Biochemist: A tryptophan, the only one in the chain, sits on a helix at the site we're discussing. The target is a Crp/Fnr family transcriptional regulator from Geotoga petraea, and the design is a 64-residue minibinder.

Target sequence: MSQVSKIPLFKNLTVEEIKSLTLENSFKSVDFEKNSVIKNRGEKLDHLMVLLFGEVKTEMSDFNGKVIQIEKMSSPTMLAIGFVFQKNNVLPVDIITTKKSSVLFIKKDSLIEFSCKKKDFLENLLNHIGSKMNFLSQKLWITSLKTIREKILFYLLQLYNQNNHKEQFEMPVKIEELSLLFGVTRPSLSRTLSELEKEGYFQREGKTINLNIIKLREHDYNMV

Starting binder: MTYEEFAKKFIPKTPEEAFQYLQYMLASGASPESLKNPGFNEAVEQAAKTFKENGVDARKVPLF

Here is the predicted structure of the unmutated complex.
């Protein structure tokens, strides 16, 4: 119960509300040994799967049947949540444990019913799905931009929008992490940041950015 | 198999295939940790290239 109550899906729900869900709905916790298949690709998803403890990997087969490992995920995490509610709710990957693990299964119908009863639960579900989508969308858009200058200006505009349109904000990540997001070398990123600062797009004071939003918008780097 | 091997073997040719490609990444828990894998960048580049070659604005691609 206390471990379940800490997962983001149950944020702002009382212990009584969580207990009501677990007692009146089919919640099933299943233990898996290392290298166990939790679900195969092609299976219909009638349950949300939550990794409570352990670690999993996802796999798929290419057109020749060769196994491809896409990603590892550590607990706690929700598995394939964006696919449970799709019209074609078929799992597109195999999910396999890489360590001894415990997985919570929650019926789809119970998720729907509880979402209708508890606004906070619905909000938690939607926020989780949305955050996963925001990261991949950001990476896609940044990757589609041709130059490091464009990537920087896009990224700064996004931070401005996320910070209630205030021109002053703190960089949320270090330059090393930003170079990974942009797919560029740290020296080239650092040089381009300095060039843009000299050109008047922003000023830096430690982690603090003072953005010139007027100059930035003149170059049509509007956000998504 | 790695993201690099994935990007070489599952190359999307249409916007629909590129969209499905991104959905596989989403189902597989793509996250900031994925940025440490050079093959992840190559996989996203393949999708972005396919969208661009077919006149699809990546800013308007719904991942859902």

How do they meet?

Structural biologist: Every structure and every change in binding here is computed from a model of the interface, not measured. That tryptophan, Trp141, shares its helix with Phe135, Leu136, Lys139 and Leu140. The binder covers this stretch with helices 2 to 4 and its tail, while its helix 1 lies against target strands carrying Met60, Ile68 and Ile70. This design is our reference until a variant improves on it.

Biochemist: What happens with M1W and A58L in the binder?

Structural biologist: The pair is predicted to weaken binding. Both are loop positions. Trp1 keeps methionine's contact with target Ile68 and adds Gln69, while Leu58 stays on target Leu140 and gains a backbone hydrogen bond to Trp141. However, binder Arg59, Val61 and Leu63 lose contacts along that helix. Extra bulk may displace the tail, though neither mutation is tested alone.

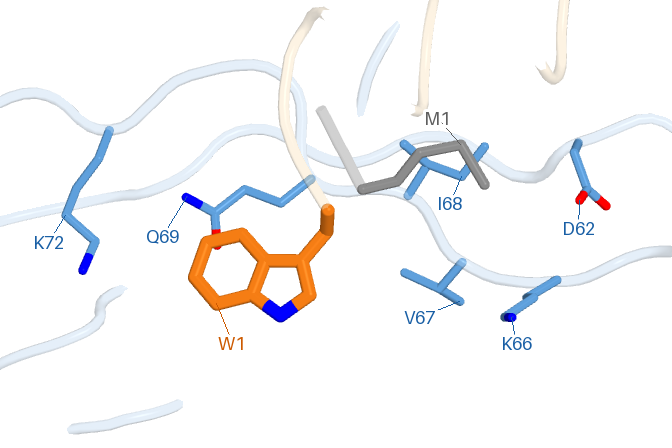
M1W near target Ile68 and Gln69, with the old side chain gray, the new one orange and target residues blue. Here and below, any dashes link polar atoms that lie close in one sampled model; only those that persist from model to model count as bonds in the text.

Biochemist: And G29A with P32A?

Structural biologist: Expected affinity falls sharply. In the reference, loop residue Gly29 grazes target Met73 and Lys132, and Pro32 in helix 3 rests on target Phe135. The variant cannot be placed reliably, so its contacts are unknown. Glycine allows unusual backbone angles and proline restricts them, so either replacement might disturb this turn.

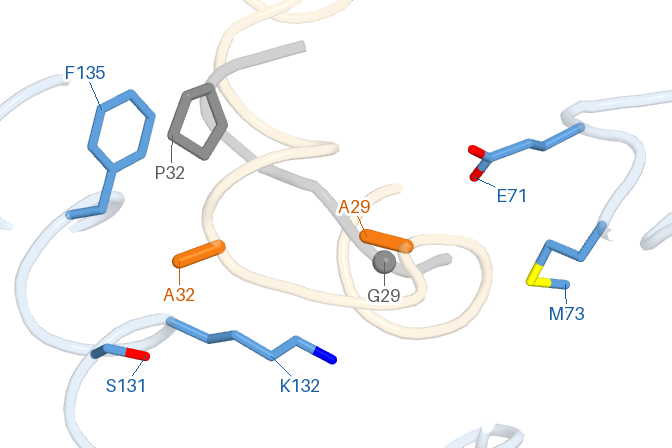
G29A and P32A, with target Met73, Lys132 and Phe135.

Biochemist: What about V44Q, in helix 4?

Structural biologist: It is predicted to weaken binding. Val44 fits against target Lys139, Leu140 and Thr143, whereas glutamine keeps only Lys139, and binder Phe40 also loses target Leu136. A long polar side chain seems a poor substitute for a compact hydrophobic one on this patch.

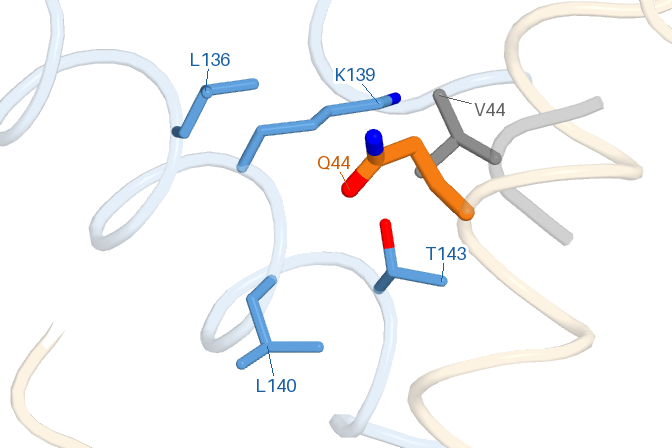
V44Q among target Leu136, Lys139, Leu140 and Thr143.

Biochemist: How does T2G fare?

Structural biologist: This mutation is expected to enhance affinity, and the variant becomes the reference. Thr2, in the loop before helix 1, has no steady partner, and glycine only brushes target Gln69 and Ile70. Nearby, though, binder Tyr3 gains a backbone-to-backbone hydrogen bond with target Ile70, Phe6 reaches that same residue, and Lys9 meets target Ile68. Glycine's flexibility may let the helix settle against the strand.

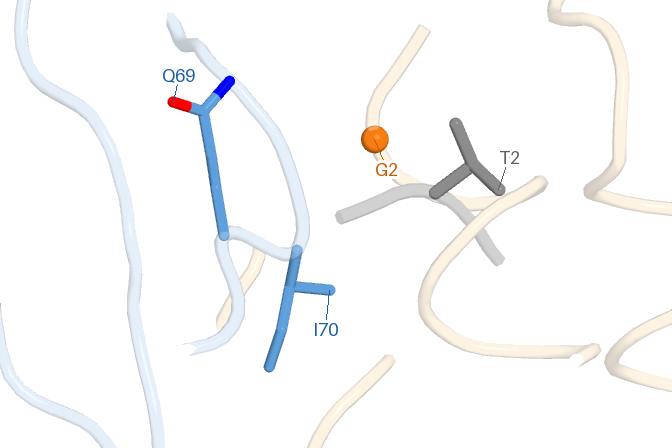
T2G beside target Gln69 and Ile70.

Biochemist: What do F6I and L35P do together?

Structural biologist: They are expected to reduce affinity. In helix 1, Ile6 keeps target Met60 but trades Ile70 for Ile68, and the hydrogen bond from binder Tyr3 disappears. In helix 3, Leu35 touches target Phe135, Lys139, Leu180 and Leu181, while proline retains only Phe135 and Leu180. New polar contacts with target Lys66 and Glu71 apparently don't compensate. Either mutation could be responsible.

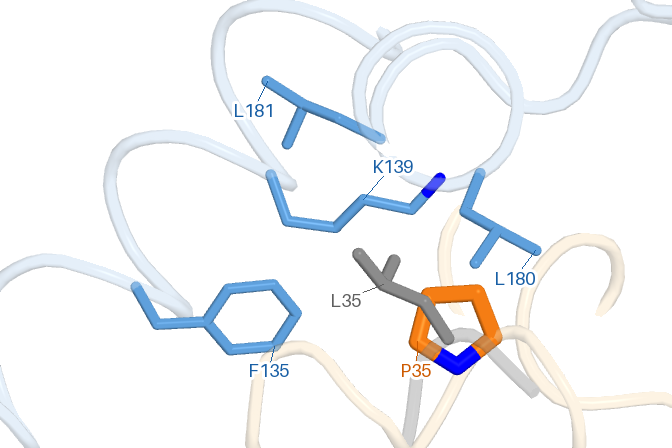
L35P with target Phe135, Lys139, Leu180 and Leu181.

Biochemist: And S28T with F51W?

Structural biologist: Binding is predicted to weaken greatly. Ser28 in helix 2 hydrogen-bonds to target Thr58 and lies against Ile70, while Phe51 in helix 4 covers target Leu140. The variant has no trustworthy placement. Both replacements are larger, so crowding is plausible, but this pair cannot tell us where.

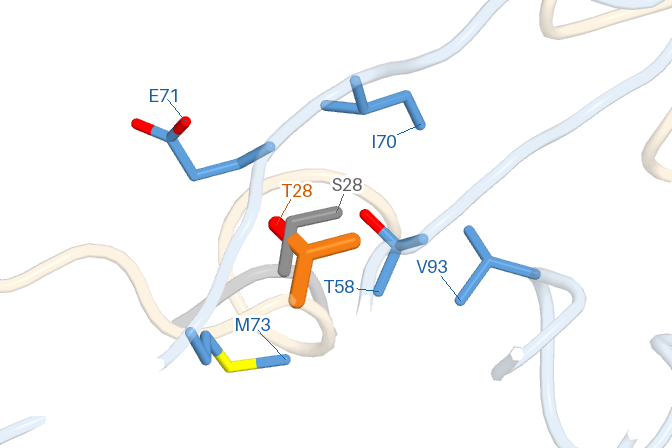
S28T near target Thr58 and Ile70, with the variant laid onto the earlier design's pose.

Biochemist: What does Y21M do in helix 2?

Structural biologist: It is predicted to strengthen binding, so it joins T2G in the reference. Neither tyrosine nor methionine makes a steady target contact here. Elsewhere, binder Phe64 gains target Gly82 and binder Leu26 loses target Met133. Those changes don't explain the improvement.

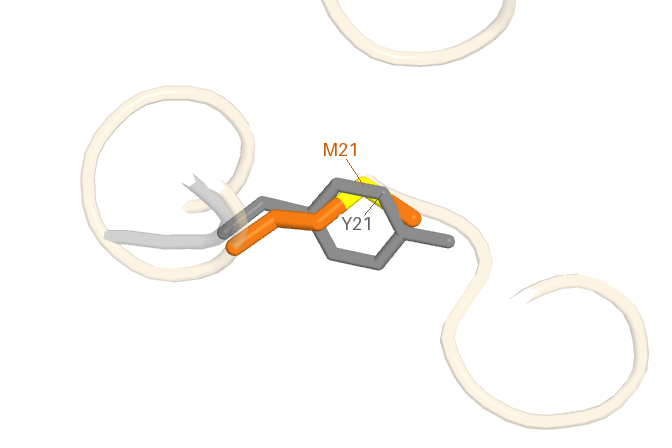
Y21M, with no target residue close enough to be drawn.

Biochemist: How about F10L?

Structural biologist: Expected affinity is about the same, and the reference stays. Phe10, in the loop after helix 1, lies on target Met60 and Phe63. Leucine keeps both and adds Asp62, suggesting that a hydrophobic side chain can serve here without being aromatic.

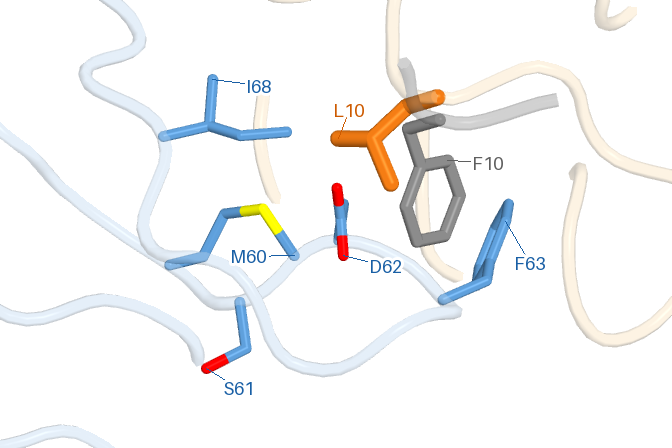
F10L beside target Met60, Asp62 and Phe63.

Biochemist: And Y3L, in helix 1?

Structural biologist: That is expected to reduce affinity substantially. Tyr3 lies against target Ile70 and Glu71, with its backbone bonded to Ile70, but leucine holds no steady contact. The binder shifts, and its Phe6, Lys9 and Glu17 lose contacts, although Phe10 and Leu26 gain some. The broad tyrosine ring may help seat this end of the helix.

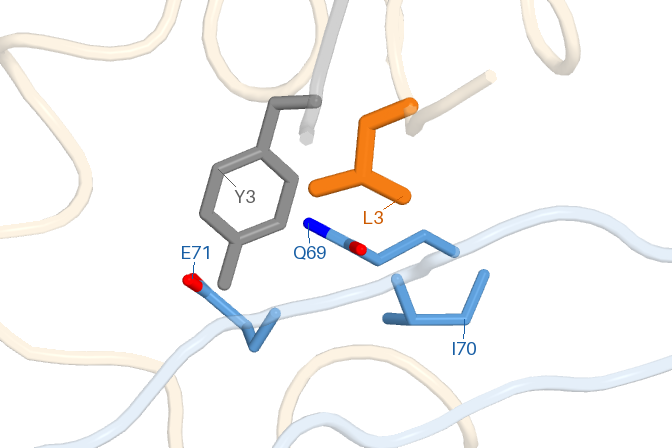
Y3L with target Gln69, Ile70 and Glu71.

Biochemist: What comes of A30W and R59I, both in loops?

Structural biologist: The prediction is much weaker binding. Ala30 only skims target Lys132 and Phe135, whereas tryptophan presses on both and on Leu136. Ile59 touches target Trp141, as arginine does. Meanwhile binder Leu22, Gln23 and Pro32 lose target Leu136, Phe83 and Phe135, respectively. The large ring may wedge its neighbours away, though a cost from R59I cannot be excluded.

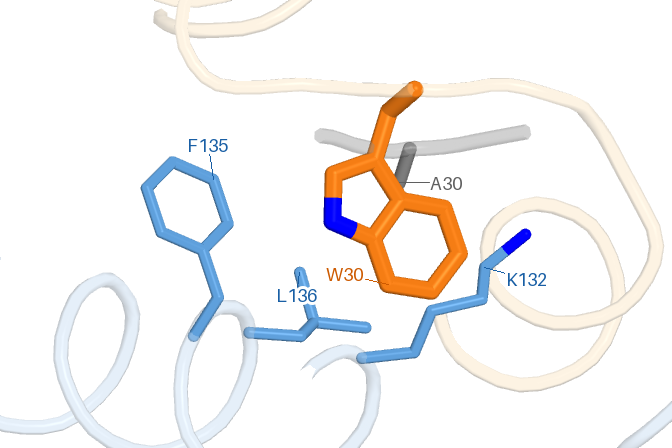
A30W with target Lys132, Phe135 and Leu136.

Biochemist: What about Y3D?

Structural biologist: It is predicted to weaken binding greatly. Aspartate loses tyrosine's contacts with target Ile70 and Glu71, and binder Gln23 and Tyr24 lose packing too. A negative charge near Glu71 could be unfavorable, but uncharged leucine also fares badly, so losing the tyrosine is the simpler explanation.

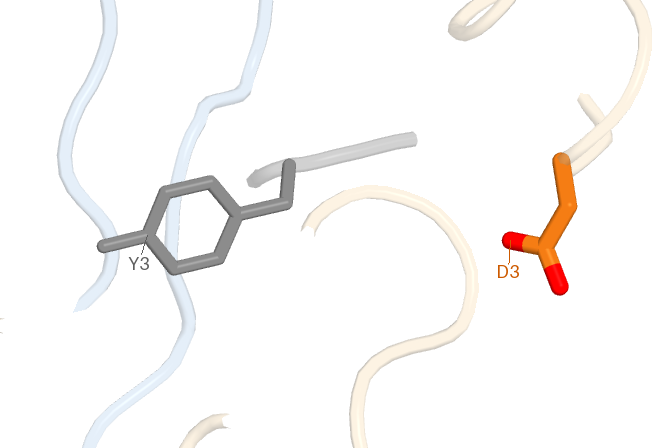
Y3D, with the old binder laid onto the new pose and no target residue close enough to be drawn.

Biochemist: And S31G?

Structural biologist: Predicted binding is essentially unchanged, so Ser31 stays. This loop residue lightly touches target Phe135, and glycine brushes both that and Lys132. The backbone hydrogen bond from binder Tyr3 to target Ile70 disappears, which suggests that the bond itself is dispensable.

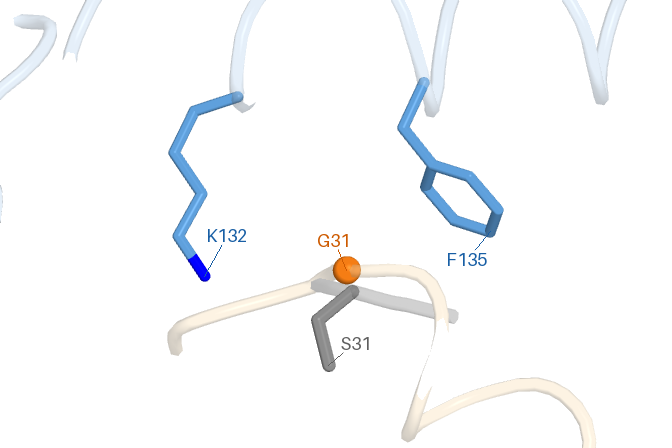
S31G near target Lys132 and Phe135.

Biochemist: How does A48G fare in helix 4?

Structural biologist: Affinity is expected to drop. Alanine's methyl group rests on target Ser144, while glycine loses that contact and scarcely reaches Leu140. Glycine also tends to destabilize helices, so both lost packing and a looser helix could contribute.

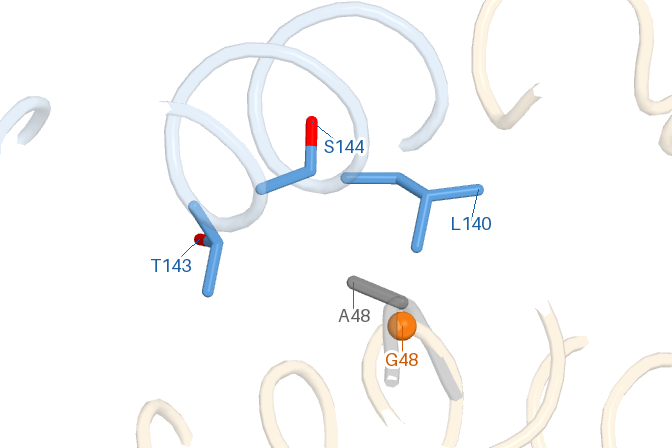
A48G with target Leu140, Thr143 and Ser144.

Biochemist: What happens with P32S and L63M?

Structural biologist: They leave expected affinity about level and aren't kept. Ser32 still meets target Phe135, and Met63 in the tail covers target Leu136 and Ser137 just as leucine does. With the same surfaces covered, proline appears not to be essential at position 32, at least in this pairing.

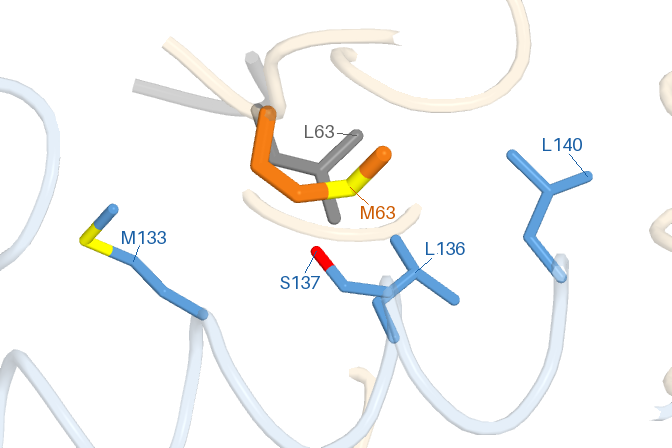
L63M near target Met133, Leu136, Ser137 and Leu140.

Biochemist: And N37D with P62K?

Structural biologist: Together they are predicted to strengthen binding, and both enter the reference. Both lie in loops. Asn37 grazes target Glu71, but Asp37 has no steady contact, nor does either residue at position 62. Binder Phe10 exchanges target Met60 for Asp62 and Ile68, and binder Tyr3 loses its backbone hydrogen bond. The contacts offer no clear explanation, and neither mutation can take the credit alone.

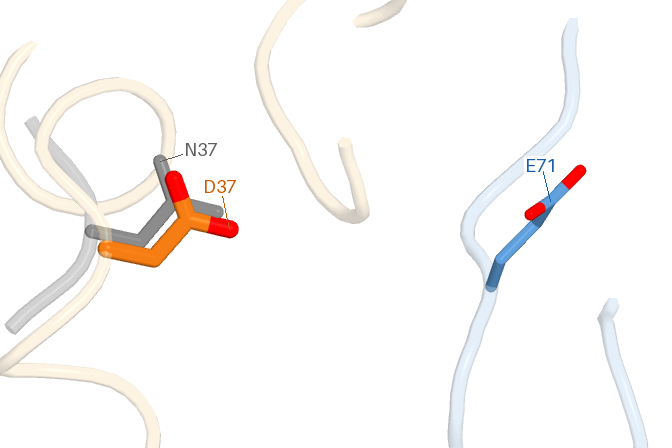
N37D with target Glu71.

Biochemist: What does K9Q do in helix 1?

Structural biologist: No appreciable change in binding is predicted, and Lys9 remains. Both side chains lean on target Ile68, so the contact probably depends on their hydrocarbon stems more than on a positive charge.

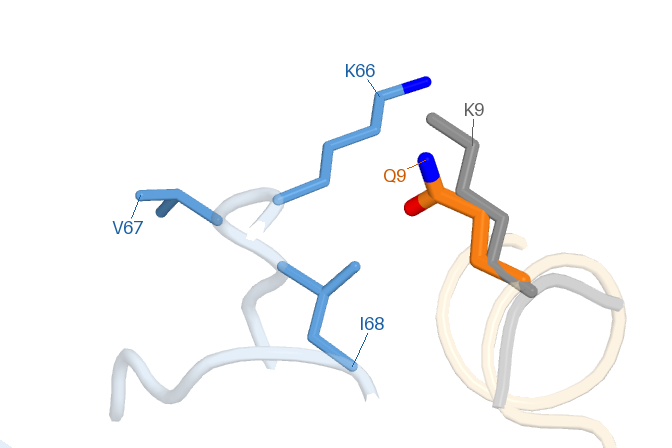
K9Q beside target Lys66, Val67 and Ile68.

Biochemist: What about S28T by itself?

Structural biologist: Expected affinity holds steady, so the reference keeps serine. Threonine preserves the hydroxyl, the hydrogen bond to target Thr58 and the packing against Thr58 and Ile70, and it adds a backbone hydrogen bond to target Lys72. That points toward F51W, or the combination, as the trouble in the earlier pair, although the reference has changed since then.

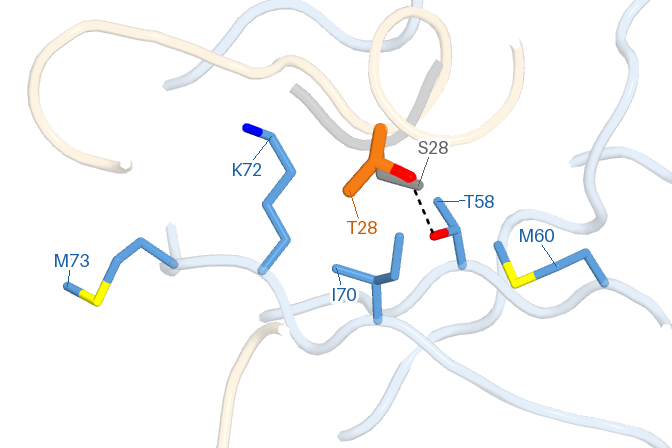
S28T with target Thr58, Ile70 and Lys72.

Biochemist: And E5H?

Structural biologist: Binding is predicted to stay much the same, and the mutation isn't carried forward. Glu5 in helix 1 only skirts target Val67, Ile68 and Gln69, and histidine finds no steady partner. The position seems peripheral to the interface.

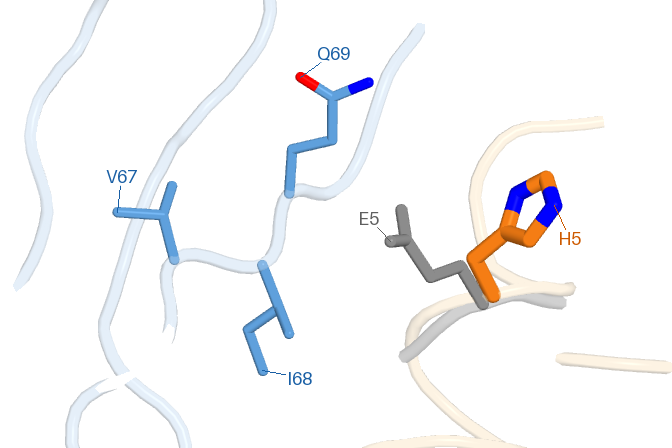
E5H near target Val67, Ile68 and Gln69.

Biochemist: Which design comes out best overall?

Structural biologist: The one carrying T2G, Y21M, N37D and P62K. It is predicted to bind far more strongly than the starting design, and its interface is modelled with confidence.

Its sequence is: MGYEEFAKKFIPKTPEEAFQMLQYMLASGASPESLKDPGFNEAVEQAAKTFKENGVDARKVKLF

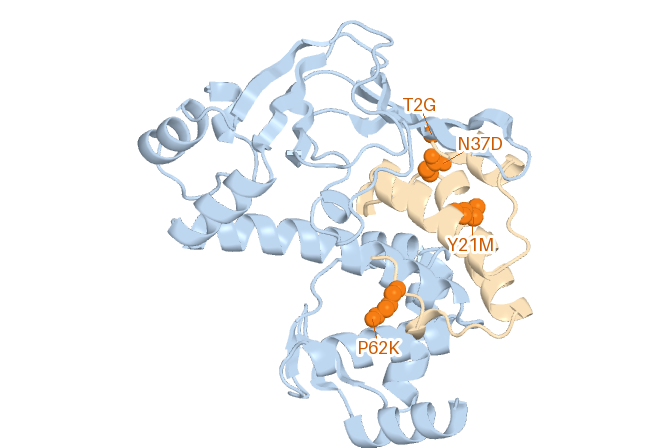
The whole final complex, with the target pale blue, the binder pale orange and side chains that differ from the start as orange spheres.

Biochemist: So what does this target want from a binder?

Structural biologist: The predictions favor hydrophobic coverage of two surfaces. On the target's strands, they favor binder Tyr3 against Ile70, where neither leucine nor aspartate substitutes. Binder Phe6 covers target Met60, Ile68 and Ile70, position 10 accepts phenylalanine or leucine, and serine or threonine at 28 supplies a hydroxyl for target Thr58.

Along the target helix from Phe135 to Ser144, they favor compact, nonpolar Val44 and Ala48 in the binder. Its Leu22, Leu26, Leu35, Phe40, Phe51 and tail provide the surrounding packing, though their individual contributions aren't isolated. The predicted gains come from positions with little direct contact, including a glycine just before helix 1.

The predictions argue against glutamine at 44 and glycine at 48. With less certainty, because the mutations come in pairs, they also discourage proline at 35, replacing Gly29, and adding bulk at 30, 51 or 58. A side chain that gains contacts of its own may cost its neighbours theirs.